# Editing a nanobody against the acetyltransferase YwnH

The surface this nanobody covers on YwnH, a bacterial phosphinothricin acetyltransferase, is made of a helix, the strand that follows it and some neighbouring loops. All structures and binding outcomes here come from computation, and none has been measured.

The target: MSSVVSIRHANRDELAAIVDIYNQSIPKRMATADVEPVSVSSRQAWFDSHHERRPLWVAVKENRVLGWCSLRDFYGRPAYDITAEVAVYIDRDWHGFGVAQYLLRHAINKAPSLGIQTLVAFVFAHNLPSIGLFQKNQFQVWGELPQLARLDKRYVDLTILGLPLNEHRANI

The starting nanobody: DVQLVESGGGLVQPGGSLRLSCAASESISKFKLMAWYRQGPGEQRELVAVIFSSGSTAYADSVKGRFTISRDNAKNMVYLLMSNLRPEDTAVYYCNRDGGAPWGQGTQVTVSS

The two are predicted to dock like this:
Amino acid sequence: MSSVVSIRHANRDELAAIVDIYNQSIPKRMATADVEPVSVSSRQAWFDSHHERRPLWVAVKENRVLGWCSLRDFYGRPAYDITAEVAVYIDRDWHGFGVAQYLLRHAINKAPSLGIQTLVAFVFAHNLPSIGLFQKNQFQVWGELPQLARLDKRYVDLTILGLPLNEHRANI
Amino acid sequence: DVQLVESGGGLVQPGGSLRLSCAASESISKFKLMAWYRQGPGEQRELVAVIFSSGSTAYADSVKGRFTISRDNAKNMVYLLMSNLRPEDTAVYYCNRDGGAPWGQGTQVTVSS
């Protein structure tokens, strides 16, 4: 029956699961700049900022959220509206089962129809699992921003990974 | 089209050391990241170490503290110094710049008594 993983837009009643998955990543100091768990209530505005051209998808199996993928504005100025930031988070029990790959490929495939010509990801330089995931999907390292964050007592570099979604863009 | 040629693999006992080399056909100074991957028997290829153009490095948890990635831009070489090797480190090791094709033939590392 529906024992397969499927991807769909997130419903608001799934925000608690989305926040729980996000909070799972905080103790490792690998994926997020948040250093303490966030509340569901603090994420209502973030949830509401998603829309048809900046979706929030969930990967689900038997009504269980396994992971999520968010597309959001890069920088927020009109000239950048052809570029979106992608973030992917997976429930720890489902790491290694290809869920992140499935979500990221879904985002890559859908993004052109949303008016997006470039995807960018912001990944701490020491987060090899995320770097590996993005590189497997043809993202390239476009930049390294040195010591941009402080996690506990260490300064960490931020890597910018980029994927153009069409080749050979010509000026209009 | 950069060609990358891996060498330095071999048979080694547990606890031993090896130094892998990767020779590039083009200047590596222009690449923002160089990496070592490995693929064990029946496994997917996994990223084990990266070195950025800044000189910053990062490692997979399974090899942290035992492996050291380095590069020599003048010689167009990337190295992986592997120490305290374990049987689970047995794999074909590849160097790469972006995680995509083309891949070299790799160099076999076998850790067994």
């Amino acid at each position: 029956m529906s024992s397969v993983v499927s991807i769909r837009h997130a419903n608001r009643d799934e925000l608690a699961a989305i926040v729980d998955i996000y909070n799972q990543s905080i103790p490792k100091r690998m994926a997020t700049a948040d250093v303490e768990p966030v509340s569901v209530s603090s994420r209502q505005a973030w949830f509401d900022s998603h829309h048809e051209r900046r979706p929030l998808w969930v990967a689900v199996k038997e009504n269980r959220v396994l992971g999520w993928c968010s597309l959001r504005d890069f920088y927020g100025r009109p000239a950048y509206d052809i570029t979106a930031e992608v973030a992917v988070y997976i429930d720890r029990d489902w790491h290694g089962f290809g869920v992140a790959q499935y979500l990221l490929r879904h985002a890559i495939n859908k993004a052109p129809s949303l008016g997006i010509q470039t995807l960018v990801a912001f990944v701490f330089a020491h987060n090899l699992p995320s770097i590996g995931l993005f590189q497997k999907n043809q993202f390239q390292v476009w930049g390294e921003l040195p010591q941009l964050a402080r996690l506990d007592k260490r300064y960490v570099d931020l890597t910018i990974l980029g994927l153009p979604l069409n080749e050979h863009r010509a000026n209009i | 089209d950069v060609q990358l040629v891996e060498s330095g693999g071999g048979l080694v006992q547990p606890g031993g050391s090896l130094r892998l080399s990767c020779a590039a056909s083009e200047s590596i100074s222009k690449f923002k990241l160089m990496a070592w991957y490995r693929q064990g028997p029946g496994e997917q290829r996994e990223l084990v170490a990266v070195i950025f153009s800044s000189g910053s490095t990062a490692y997979a948890d399974s090899v942290k503290g035992r492996f050291t990635i380095s590069r020599d831009n003048a010689k167009n070489m990337v190295y992986l110094l592997m120490s305290n090797l374990r049987p689970e480190d047995t794999a074909v090791y590849y160097c790469n710049r972006d995680g995509g094709a083309p891949w070299g033939q790799g160099t076999q590392v076998t850790v067994s008594s």

Residues are numbered sequentially along each chain, without an antibody numbering scheme. The binder's framework meets the target's helix, with Leu47 against Leu128 and Ile131, and Tyr37 hydrogen bonded to Gln135. CDR1 lies along the strand at Val141, while CDR2 reaches Ala125, Glu144 and Asp157. Each trial edits the current lead, the best design so far, and is compared with it.

## D98M

If D98M were made, would you expect a stronger or weaker binder? Weaker, the prediction says. In CDR3, Asp98 only grazes the target's Gln135 and Phe139. Methionine reaches much further, touching Ile131, Phe134, Val141 and Leu161 among others. The added contact doesn't explain the loss, and the starting design remains the lead.

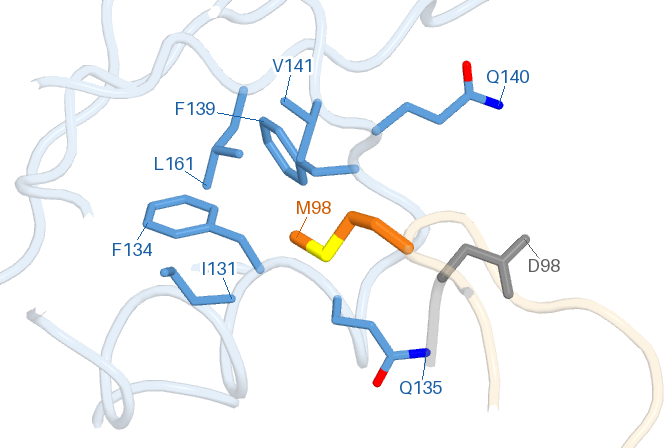
D98M near the target's Ile131, Phe134 and Val141, with the old side chain gray, the new one orange and target residues blue. Each close-up shows one of several predicted models, with close polar atoms joined by dashes; a bond that most other predictions lack is treated as absent in the text.

## G100Q

If the binder carried G100Q, would its predicted binding get stronger? Yes, it would. Gly100 in CDR3 has no lasting contact with the target. Glutamine rests against the target's Gln138 and hydrogen bonds to it and to the backbone of Gln135. A long amide side chain seems well suited to the polar groups at the helix's end. G100Q joins the lead.

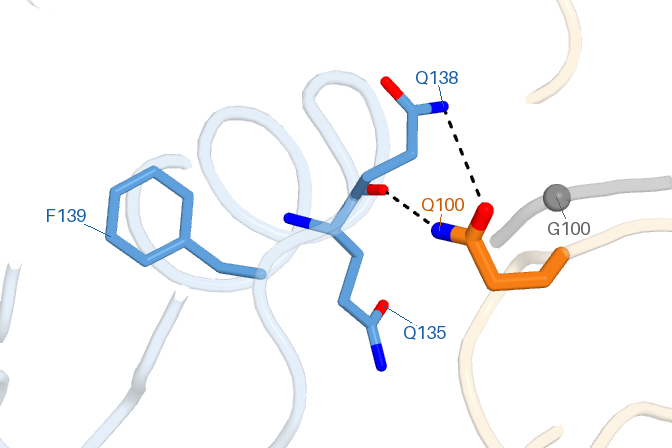
G100Q with the target's Gln135, Gln138 and Phe139.

## L33E + F52W + S56T + Y59N

Could L33E + F52W + S56T + Y59N boost affinity? No, predicted binding falls sharply. The variant finds no reliable placement on the target. In the lead, the binder's Phe52 sits against Ala125, Glu144 and Thr159, and Ser56 bonds to Asp157, while Leu33 and Tyr59 make only glancing contact. A charge near the target's Val141 may be costly, but no single edit can be blamed.

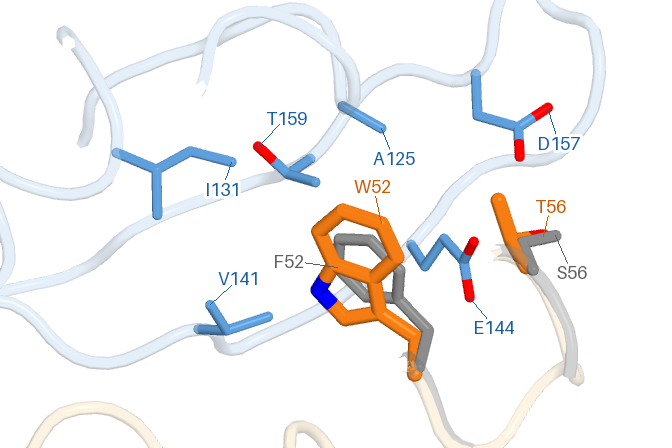
F52W and S56T, laid onto the earlier design's pose, near the target's Ala125, Glu144 and Asp157.

## K32N + F52N

Would K32N + F52N make a stronger or weaker binder? Much weaker in the model, with no convincing complex. The binder's Lys32 had lain along the target's strand from Val141 to Gly143. Short, polar asparagines probably cannot cover the surface that this lysine and the Phe52 ring did.

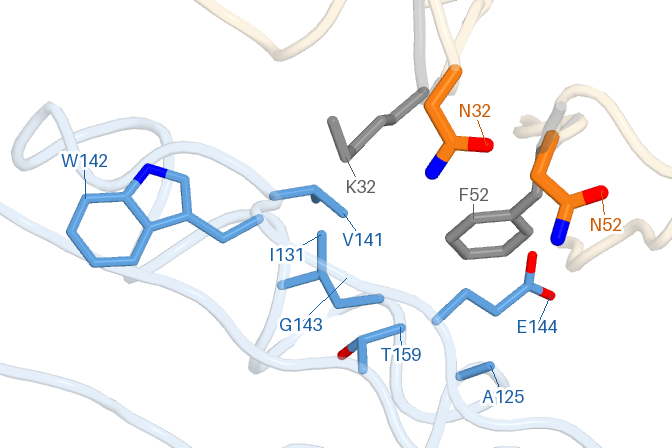
F52N and K32N, laid onto the earlier design's pose, near the target's Ala125, Val141 and Trp142.

## F52Y

With F52Y, would binding get stronger? No, it is predicted to stay about the same. Tyrosine keeps the ring's contacts and adds a hydrogen bond to the backbone of the target's Ala125. Meanwhile, the binder's Gln100 loses its bond to Gln138, which may offset the gain. The lead keeps Phe52.

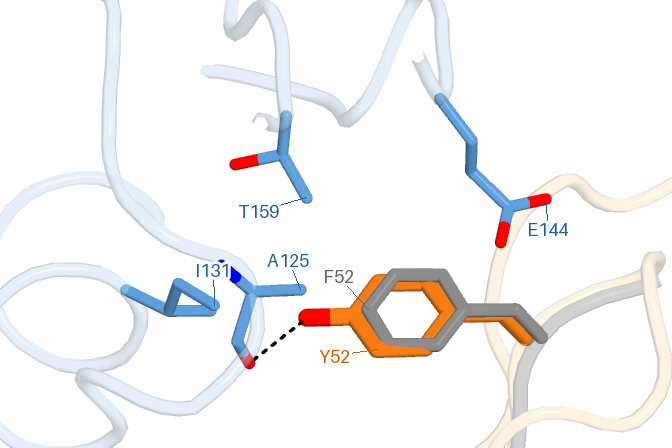
F52Y with the target's Ala125, Ile131, Glu144 and Thr159.

## D98N

Could D98N raise affinity? No, computed binding stays roughly level. Like aspartate, asparagine just brushes the target's Gln135 and Phe139, so the negative charge appears dispensable. The lead is unchanged.

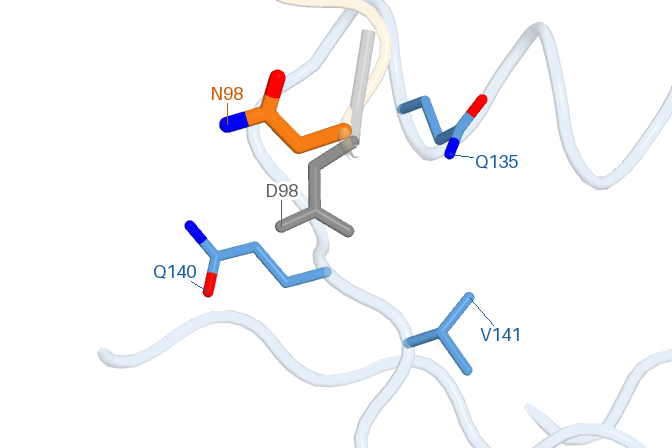
D98N with the target's Gln135, Gln140 and Val141.

## S56M

If S56M were made, would the result be stronger or weaker? Far weaker, by prediction. Methionine cannot reproduce Ser56's hydrogen bond to the target's Asp157. The binder also adopts a different pose, putting Met56 against the target's Val5, Lys61 and Trp94, so the trial says little about how methionine fits the original site. It is not kept.

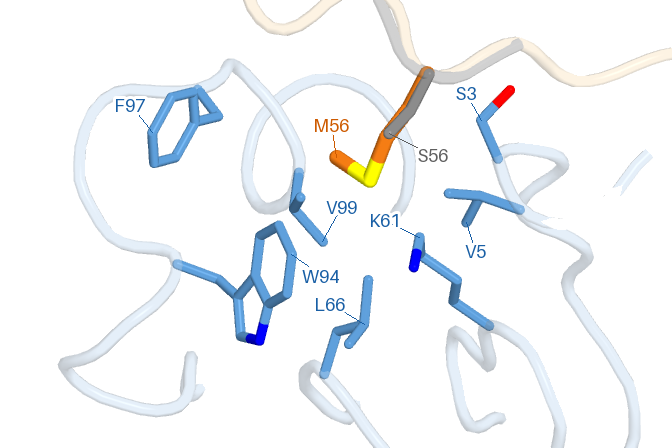
S56M, with the old binder laid onto the new pose, near the target's Val5, Lys61 and Trp94.

## D98L

If the binder carried D98L, would it bind more tightly? No, it is expected to weaken greatly. The model cannot place the variant with confidence. Asp98 makes only light contact, so lost interactions hardly explain this. Alongside methionine and asparagine, the result suggests that this position prefers small polar side chains to greasy ones.

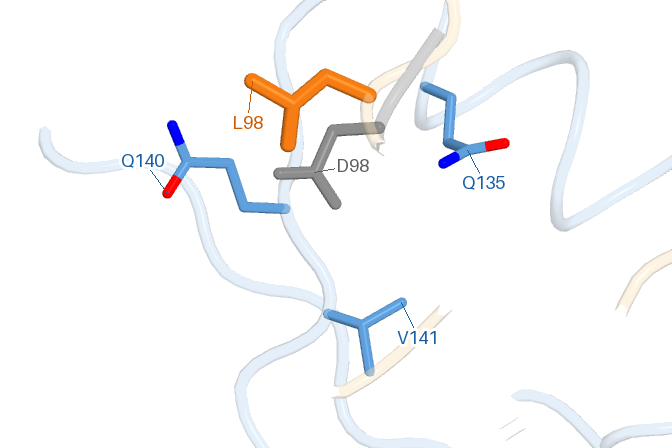
D98L with the target's Gln135, Gln140 and Val141.

## S54M + D98E

Could S54M + D98E improve binding? No, they are predicted to reduce it. Ser54 in CDR2 had hydrogen bonded to the target's Glu144. Methionine bonds to it through its own backbone and touches Pro146, while Glu98 leans on Gln140. Despite other new contacts, the binder's Gln100 loses its hydrogen bonds, as does its Gln44 to the target's Lys136. Those losses may be why the lead holds.

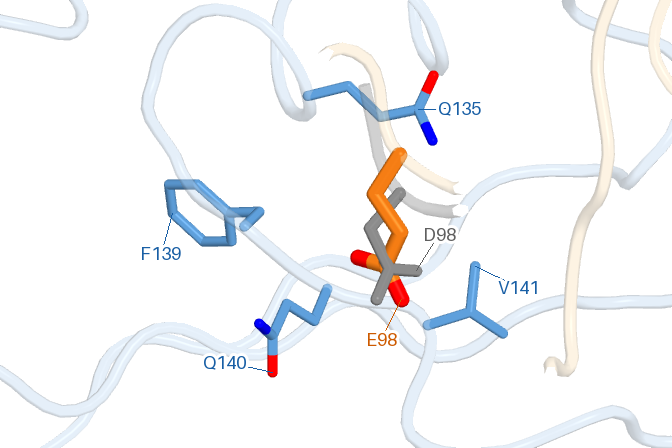
D98E with the target's Gln135, Phe139, Gln140 and Val141.

## F52W + G99W

Would you call the F52W + G99W variant stronger or weaker? Weaker, as modelled. Trp52 extends the ring's reach to the target's Ile131 and Val141. Trp99 lies against Gln135 and Lys136, where glycine hardly touched, and Asp98 gains hydrogen bonds. But Gln100 loses its hold on Gln135 and Gln138, suggesting that the added bulk displaces a more useful interaction. Neither edit is kept.

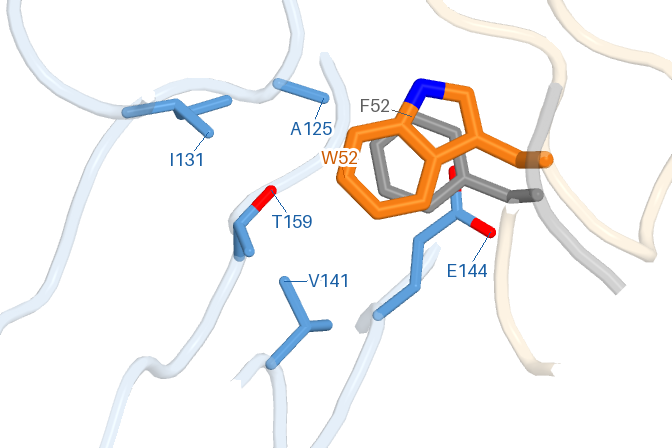
F52W with the target's Ala125, Ile131, Val141, Glu144 and Thr159.

## F52L

With F52L, would binding get stronger? No, the prediction is much weaker. Leucine retains contact with the target's Glu144 but loses Ala125 and Thr159. New hydrogen bonds from the binder's Ser53 and Ser54 to Glu144 do not compensate. Hydrophobicity alone seems insufficient without a broad ring, and Phe52 stays.

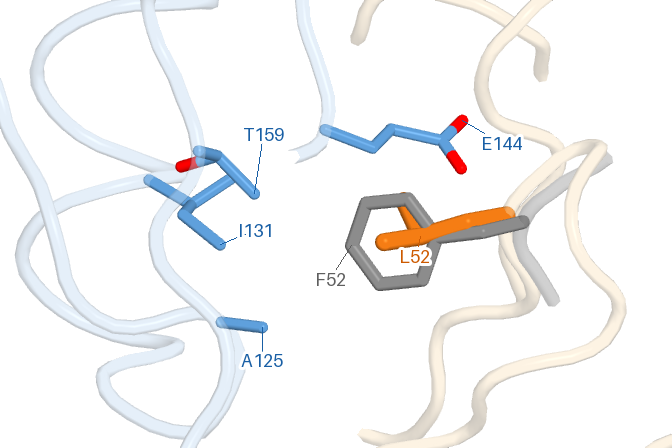
F52L with the target's Ala125, Ile131, Glu144 and Thr159.

## F52Y + S54E + Y59K + D98E

Could F52Y + S54E + Y59K + D98E boost affinity? No, computed binding drops steeply. No dependable pose emerges. F52Y alone was tolerated, which casts suspicion on the others. S54E puts a negative charge where serine bonded to the target's Glu144, so repulsion is plausible, though not isolated here.

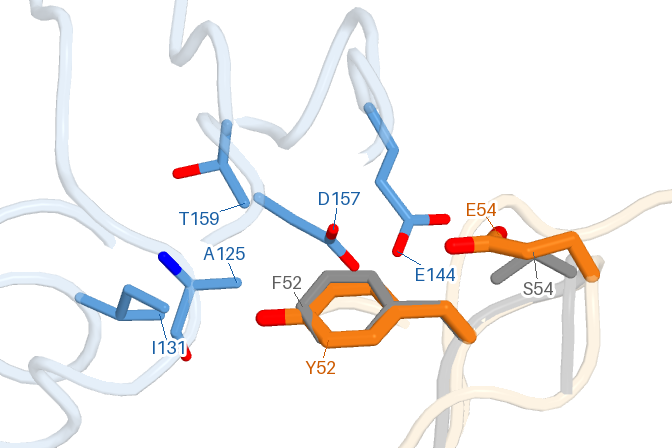
F52Y and S54E, laid onto the earlier design's pose, near the target's Ala125, Glu144 and Asp157.

## F52Y + S56M + Y59V + D98N

If F52Y + S56M + Y59V + D98N were made, would the binder be stronger or weaker? Stronger, in the prediction. Tyr52 again bonds to the backbone of the target's Ala125. Met56 trades serine's bond to Asp157 for contact with Ala125 and His126, and the binder's Leu47 gains Gly132. Val59 and Asn98 touch only lightly, like their predecessors.

Individually, F52Y and D98N were neutral and S56M fared badly, while Y59V is untested alone. The gain therefore belongs to the combination, and all four edits enter the lead.

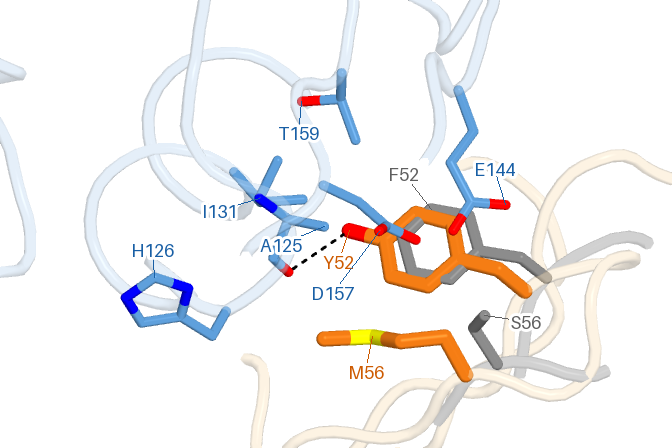
F52Y and S56M with the target's Ala125, His126, Glu144 and Asp157.

## L33I + V50I

If the binder carried L33I + V50I, would binding get stronger? Yes, it is predicted to. Ile33 in CDR1 settles against the target's Val141, which leucine only skimmed. Ile50 in CDR2 keeps valine's contact with Leu128. These branched side chains may fit the hydrophobic surface more snugly.

Elsewhere, the binder's Arg45 backbone bonds to Lys136, and Gln100 gains a bond to the Phe139 backbone while losing one to Gln138. Met56 lets go of His126. Both edits are carried forward.

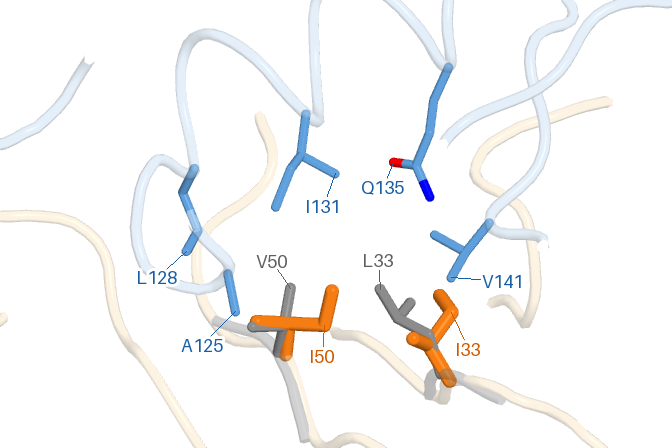
V50I and L33I with the target's Leu128, Ile131 and Val141.

## Y52F + Q100N

Could Y52F + Q100N increase affinity? No, they are predicted to cut it sharply. Phenylalanine keeps the ring contacts but loses tyrosine's hydrogen bonds to the target's Ala125 and Thr159. The shorter Asn100 still bonds to Gln135 and Gln138 but no longer reaches Phe139, and the binder's Arg45 loses its bond to Lys136. Since the two rings performed alike earlier, shortening residue 100 may matter more, but that comparison used a different lead. Both edits are dropped.

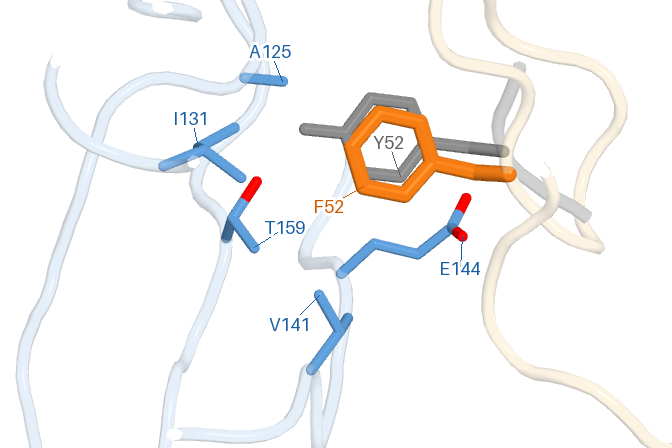
Y52F with the target's Ala125, Glu144 and Thr159.

## Y52I

Would Y52I give a stronger or weaker binder? A far weaker one, the model predicts. It finds no trustworthy arrangement of the complex. Isoleucine lacks both the flat ring and the hydroxyl that engaged the target's Ala125 and Thr159. As with leucine, an aliphatic side chain seems a poor substitute, so Tyr52 stays.

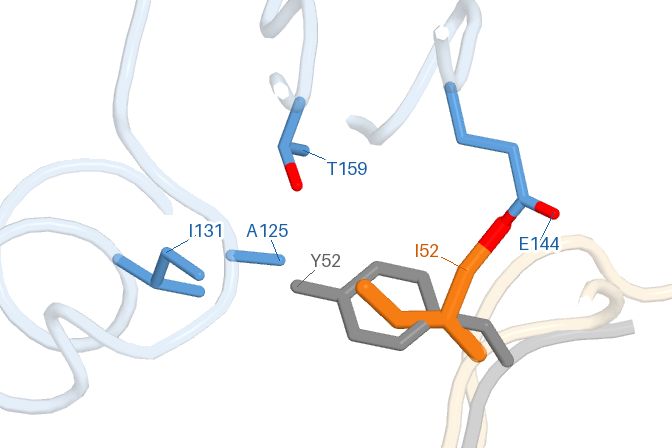
Y52I with the target's Ala125, Ile131, Glu144 and Thr159.

## What this target wants

The best design carries L33I + V50I + F52Y + S56M + Y59V + D98N + G100Q. It is predicted to bind far better than the start, with a confidently modelled interface.

Its sequence: DVQLVESGGGLVQPGGSLRLSCAASESISKFKIMAWYRQGPGEQRELVAIIYSSGMTAVADSVKGRFTISRDNAKNMVYLLMSNLRPEDTAVYYCNRNGQAPWGQGTQVTVSS

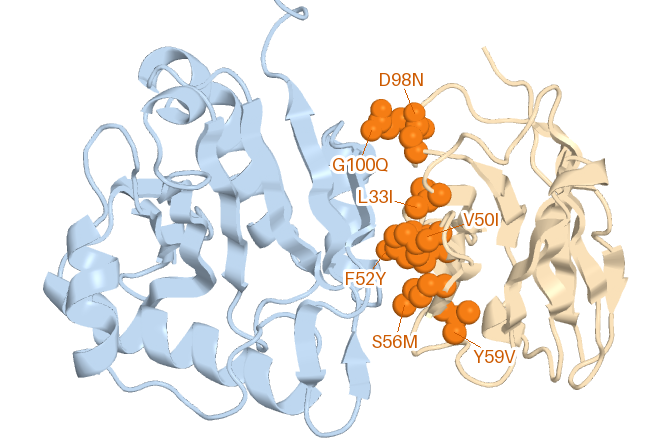
The final complex, with the target pale blue, the binder pale orange and the side chains that differ from the start as orange spheres.

The predictions favor tyrosine or phenylalanine at binder position 52, against the target's Ala125, Glu144 and Thr159, and glutamine at 100, reaching backbone groups past the helix. Between them, they favor hydrophobic cover of the target's Leu128, Ile131 and Val141 by the binder's Leu47, Ile50 and Ile33, with Lys32 along the strand. The binder's Ser54 bonds to Glu144, while framework residues Tyr37, Gln44 and Arg45 bond to Gln135 and Lys136.

The predictions disfavor aliphatic replacements for the ring at 52 and greasy side chains at 98, where aspartate or asparagine serves. With less certainty, they warn against an acid facing the target's Glu144 and bulk that dislodges the binder's Gln100. Methionine at 56 is favored only with its accompanying edits.